# A minibinder against a Streptomyces peptidoglycan-binding domain

We start with a helical minibinder of 63 residues, set against a peptidoglycan-binding domain-containing protein from Streptomyces.

The target: MARSESVYDLVAMNLGLDTYEAGNVQQWLMRYWRYAGPLNGVLGPDSWMAFQGCLKARWSYTGAINGEVRSDTVSALQRMLAARRGYTGPIDGVPGTATQAAFKRFASGDGPTAADC

The starting design: SEEEAAERAKRLIEKYPEYREMYDSVKNSKNPQETLREYVLSYPIGKEDANYVPNYIYRVLLQ

Predicted complex (target, then binder):
Amino acid sequence: MARSESVYDLVAMNLGLDTYEAGNVQQWLMRYWRYAGPLNGVLGPDSWMAFQGCLKARWSYTGAINGEVRSDTVSALQRMLAARRGYTGPIDGVPGTATQAAFKRFASGDGPTAADC
Amino acid sequence: SEEEAAERAKRLIEKYPEYREMYDSVKNSKNPQETLREYVLSYPIGKEDANYVPNYIYRVLLQ
Repeated sequence: MARSESVYDLVAMNLGLDTYEAGNVQQWLMRYWRYAGPLNGVLGPDSWMAFQGCLKARWSYTGAINGEVRSDTVSALQRMLAARRGYTGPIDGVPGTATQAAFKRFASGDGPTAADC
Repeated sequence: SEEEAAERAKRLIEKYPEYREMYDSVKNSKNPQETLREYVLSYPIGKEDANYVPNYIYRVLLQ
């Protein structure tokens, strides 16, 4: 069920964030990672391409900047969340409950900041 | 919730002239998405729930 399907569908992109939280991420991507798409609260391929830019620059993402959220994107995200938002789970490329909780912490309130770059 | 976020944005637009100006400027713009982007890039962020307003403006005026 889970492991052989670790490549996540392009459409199912928010990883647990609600639309306000995803909008916060999109504003941060717009400010710091050159996101030029809509502030629609749906992390689509353009949002994820910008996020992959950050993950490549800062968090050892080695994959393509293509907007596809696969296990390598999630592993880099998990490294960031471990460093920045208290994620204590494995760096396994699986966006489980602990990963999603930390991602919500990253996106909540006033959202990510310049320090999160 | 999405409803709570929208309600808070509405209150902020009603309360603060700078958020009302953002709303009106985007509404009246020939290129509303670019106008909103310029506000997001230039506005002081991290003040009292500032992110609610651009998210709301997009949904109401640009969706």

The binder sits mainly on its third and fourth helices. Helix 3 brings V40 and L41 against the target's M30, and I45, in the following loop, leans on target R31. Helix 4 runs past target Y20, N24 and Q27 and reaches the loop around L39. Helix 1 meets target T19 and Y20.

Every structure here is computed, and every change in binding is a prediction rather than a measurement. Each variant is built on the best design so far, the incumbent, and compared with it.

## Helix 4 beside target N24

We begin with N51→H, which leaves the design about as likely to bind, by the model. The asparagine hydrogen-bonds to target N24 and to the backbone of D110. Histidine gives up those bonds, but still rests against N24 and keeps a backbone bond to Q27. Elsewhere, binder R59 reaches target T19 and Y20. The incumbent stays.

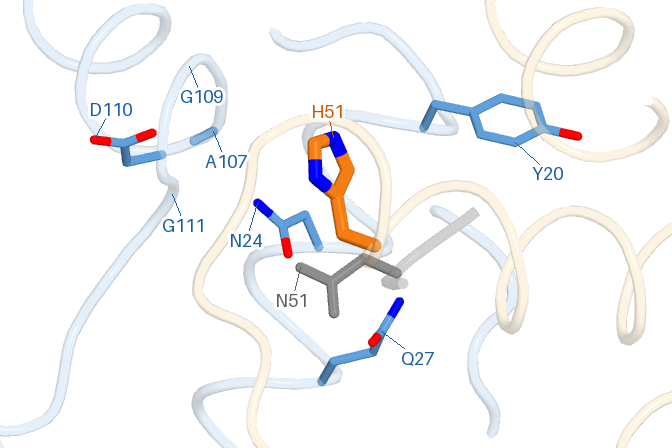
N51→H near target N24, Q27 and D110, with the old side chain gray, the new one orange and target residues blue. Here and below, any dashes link polar atoms that lie close in one sampled model; some don't hold up in repeat predictions, and the text doesn't count them.

With N51→I, the model finds binding more likely. Isoleucine sheds the same hydrogen bonds and keeps the same contacts as histidine, and binder R59 again meets target Y20. The asparagine's side-chain bonds therefore seem dispensable, though the contacts don't explain why isoleucine outdoes histidine. I51 is carried forward.

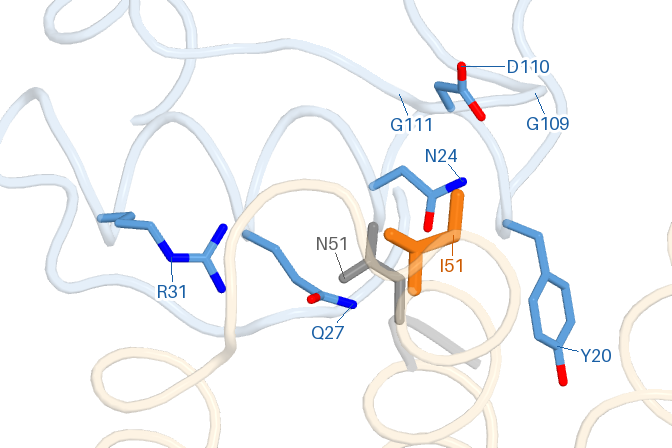
N51→I among target Y20, N24 and Q27.

## Around target Q27 and Y20

Next we pair V40→L in helix 3 with Y52→L in helix 4, and the variant is far less likely to bind, by the model. The valine lies against target Q27 and M30, its backbone bonded to R31, while the tyrosine only grazes Y20, N24 and G109. The variant has no reliable placement, and we cannot divide the blame.

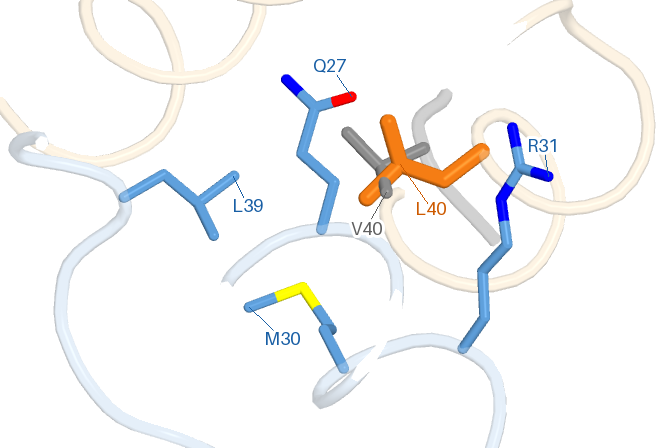
V40→L beside target Q27, M30 and R31.

N55→L, in helix 4, makes binding less likely in the model. The asparagine hydrogen-bonds to target N24, Q27 and the backbone of Y20, which a leucine side chain cannot do. Losing those bonds plausibly costs this pose an anchor, although the new arrangement is too uncertain to read.

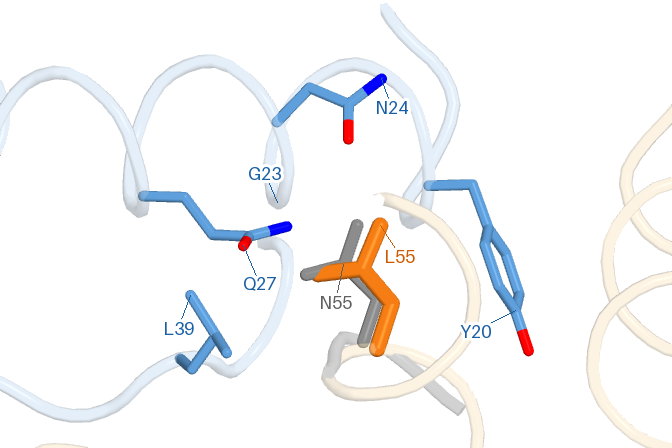
N55→L near target Y20, N24 and Q27.

Over in helix 1, A6→D is predicted to be less likely to bind. The alanine just brushes target Y20, and with aspartate the complex is poorly defined. A charge may be unwelcome here, but so faint a contact explains little.

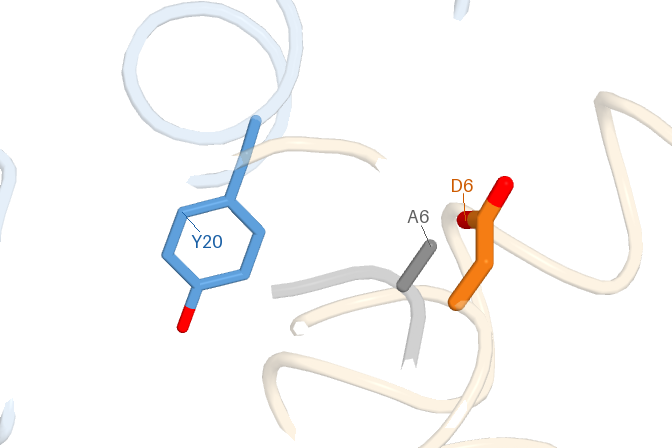
A6→D next to target Y20.

Back in helix 4, we take N55→R, and the modelled chance of binding drops. Arginine can donate hydrogen bonds, but it is long and charged, and may not reproduce the asparagine's short links to target Y20, N24 and Q27. No dependable pose emerges to check this.

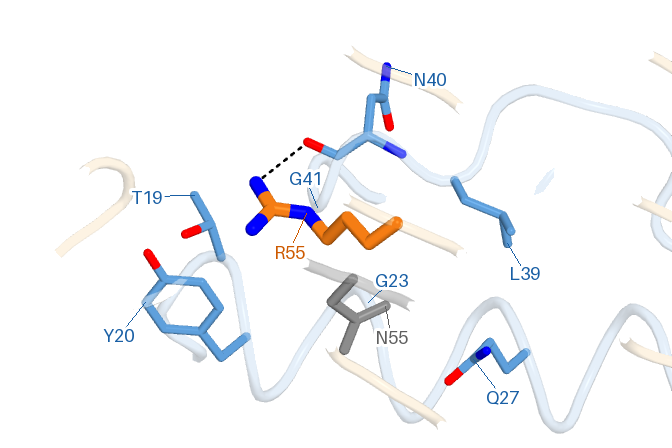
N55→R among target Y20, G23, Q27 and L39.

V40→T yields a design that the model considers less likely to bind. Threonine has nearly the shape of valine, with a hydroxyl in place of a methyl. The surface against target Q27 and M30 may prefer the nonpolar group, though again the variant's position is uncertain.

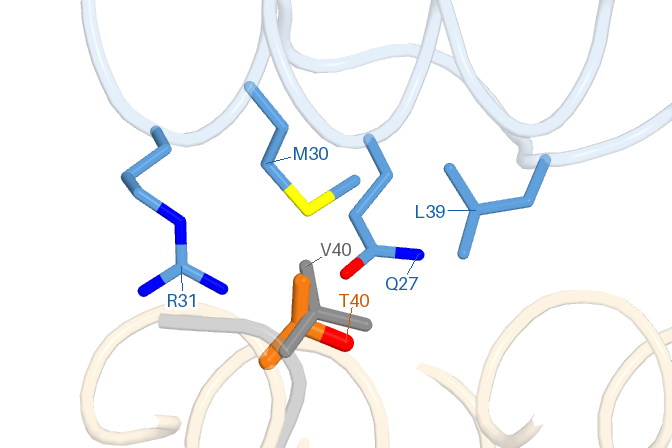
V40→T beside target Q27, M30 and R31.

## Helix 4 and the target's L39 loop

Now we combine P54→F and N55→L, and the design is far more likely to bind, by the model. The pose shifts. Where the proline touched target Q27, phenylalanine lies against L39. Leucine exchanges the asparagine's hydrogen bonds for contact with target T19, L39 and N40. Binder V40 also reaches L39, and new backbone bonds join V40 to target Q27 and L41 to target R31. Binder E2 leaves target T19 and D18, ending a close approach of like charges.

Remember that leucine at 55 was a setback on its own. It appears to pay off in the shifted pose, where nonpolar side chains gather around target L39. We have not seen F54 alone, so the credit belongs to the pair, and both enter the incumbent.

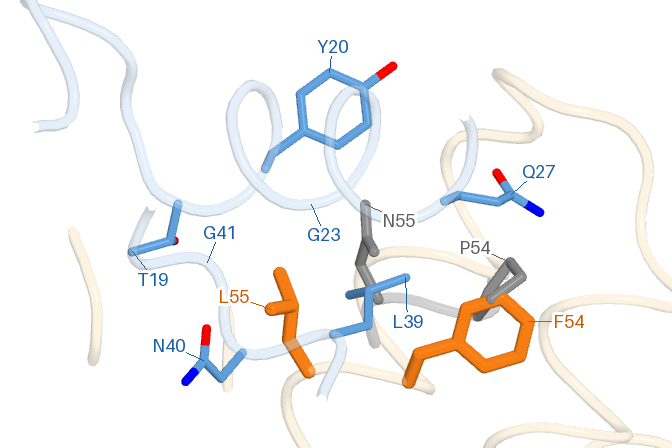
P54→F and N55→L near target T19, Q27, L39 and N40.

## Around target R31

L41→D, in helix 3, leaves the variant far less likely to bind in the model. The leucine covers target M30 and R31. Aspartate keeps only the backbone bond to R31, and binder V40 loses touch with M30 and L39. Even beside an arginine, nonpolar coverage seems to be worth more than a negative charge.

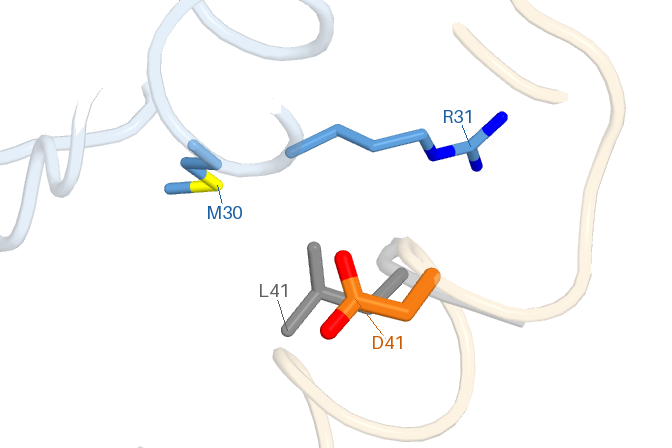
L41→D beside target M30 and R31.

In the binder's loop, I45→E sharply lowers the predicted likelihood of binding. The isoleucine nestles among target Q27, W28, R31, Y32 and G111. Glutamate forms a salt bridge with R31 but loses the other partners. That bridge apparently cannot pay for abandoning a partly aromatic pocket.

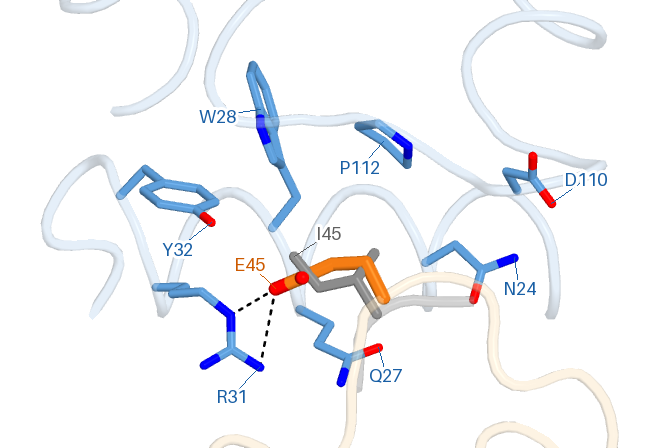
I45→E among target Q27, W28, R31 and Y32.

What about I45→V together with L55→V? The model rates this variant far less likely to bind. V45 keeps target Q27 and W28 but loses R31, Y32 and G111, while V55 retains the leucine's partners. New bonds from binder G46 to target N24 and R59 to target N40 do not rescue it. An underfilled pocket at 45 is plausible, but valine also suits a helix less well than leucine, so either replacement could contribute.

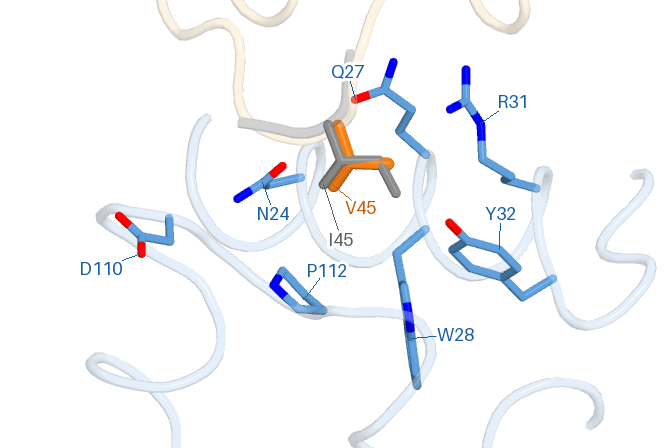
I45→V among target Q27, W28, R31 and Y32.

For the neighboring loop replacement P44→I, binding is much less likely, by the model. Both residues only skim target Q27 and R31. The losses come farther along: binder E48 leaves target Y20, and I51 leaves N24 and Q27. Perhaps proline's rigidity shapes the loop and so positions helix 4.

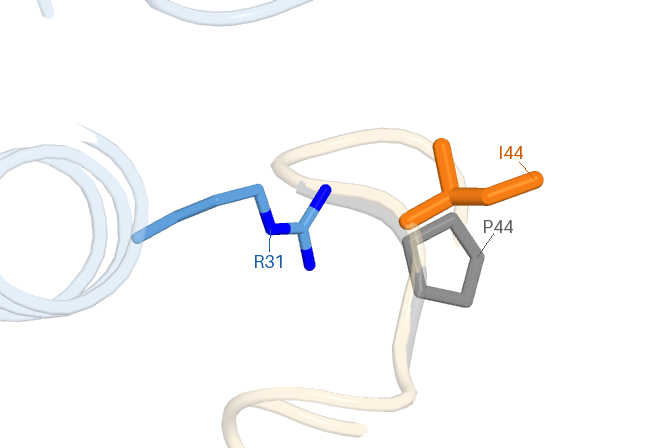
P44→I near target R31.

## Across target L39 and M30

With L55→E in helix 4, the computed chance of binding falls steeply. Glutamate still touches target L39 and N40 but loses T19, and binder G46 gains a backbone bond to target N24. The probable cost is a charge pressed against the nonpolar L39.

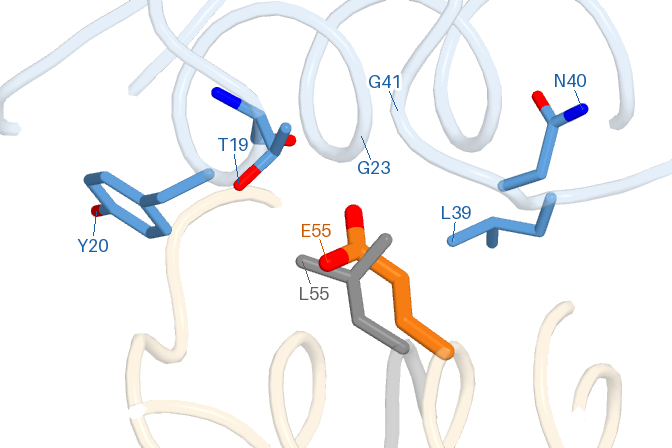
L55→E near target T19, L39 and N40.

Putting L41→P with F54→W makes the design far less likely to bind, says the model. Proline keeps target M30 and the backbone bond to R31, but no longer rests against R31. Tryptophan touches G23 as well as L39, while binder I51 loses G23 and Q27, and L55 loses L39. Proline may strain helix 3, or the larger ring may crowd its neighbors. The pair cannot tell us which.

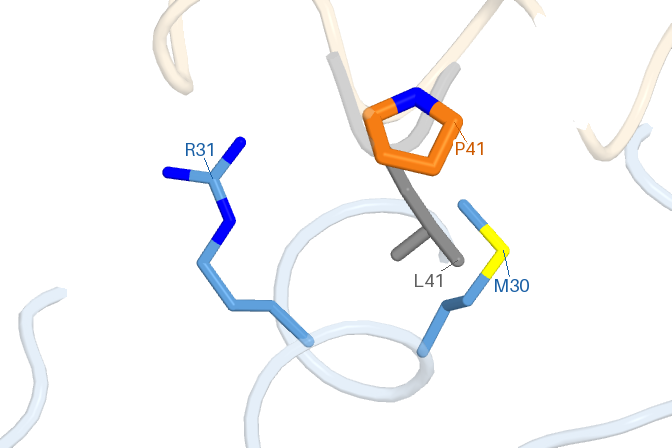
L41→P beside target M30 and R31.

When I45→E is joined by F54→P, the model again makes binding far less likely. The pose shifts, and glutamate now hydrogen-bonds to target Y32 and the backbone of A114. Proline returns to Q27, binder V40 loses target L39, and binder E2 is back beside target D18. This resembles the earlier pose, hinting that F54 supports the newer one. But I45→E is already very costly alone, so we cannot isolate the proline's share.

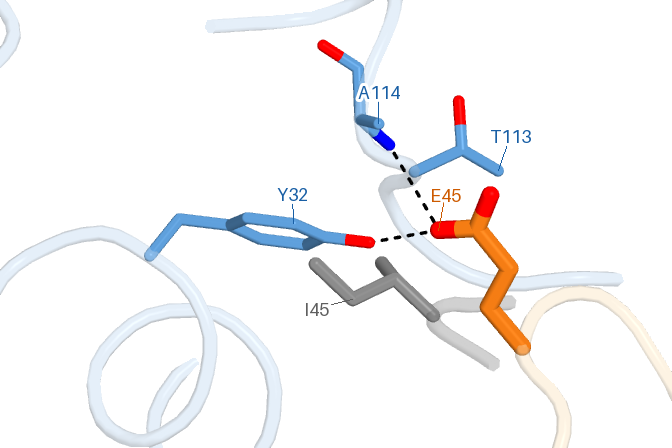
I45→E near target Y32, T113 and A114, with the old binder laid onto the new pose.

R37→M in helix 3, combined with E48→D in helix 4, is also far less likely to bind, by the model. Arginine touches target M30 and hydrogen-bonds to the backbone of Y35, whereas methionine only meets A36. Glutamate lies against target Y20, but the shorter aspartate makes no lasting contact. Binder I51 also loses Y20 and Q27. Either replacement, or both, may be responsible.

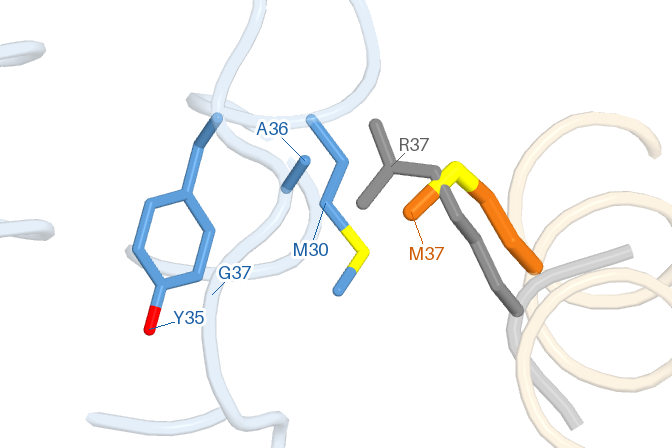
R37→M near target M30, Y35 and A36.

## The whole interface

The best design carries N51→I, P54→F and N55→L. By the model, it is far more likely to bind than the start, and its interface is predicted with confidence.

Its sequence: SEEEAAERAKRLIEKYPEYREMYDSVKNSKNPQETLREYVLSYPIGKEDAIYVFLYIYRVLLQ

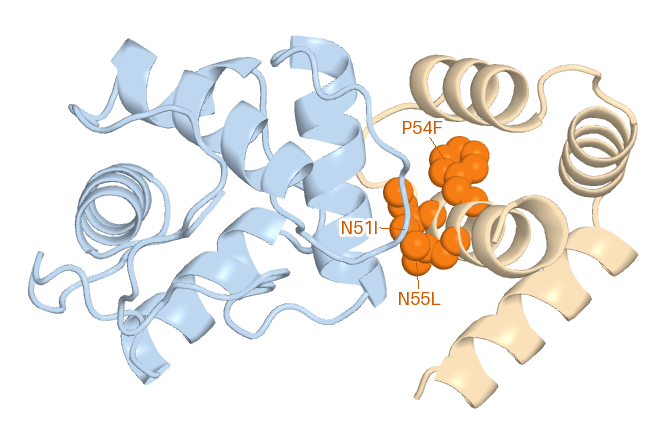
The final complex, with the target pale blue, the binder pale orange and the side chains that differ from the start as orange spheres.

So what does this target want? The predictions favor nonpolar side chains that fill their sites: binder L41 over target M30 and R31, I45 in the pocket by W28 and Y32, and I51 against Y20, N24 and Q27. They favor F54 and L55 as a pair around target L39, joined by V40, with backbone hydrogen bonds tying the binder to target Q27 and R31.

They also favor keeping proline at binder position 44. R37 and E48 look worth retaining, though they were only replaced together. Above all, they argue against acidic side chains at binder positions 41, 45 and 55, even where one gains a salt bridge.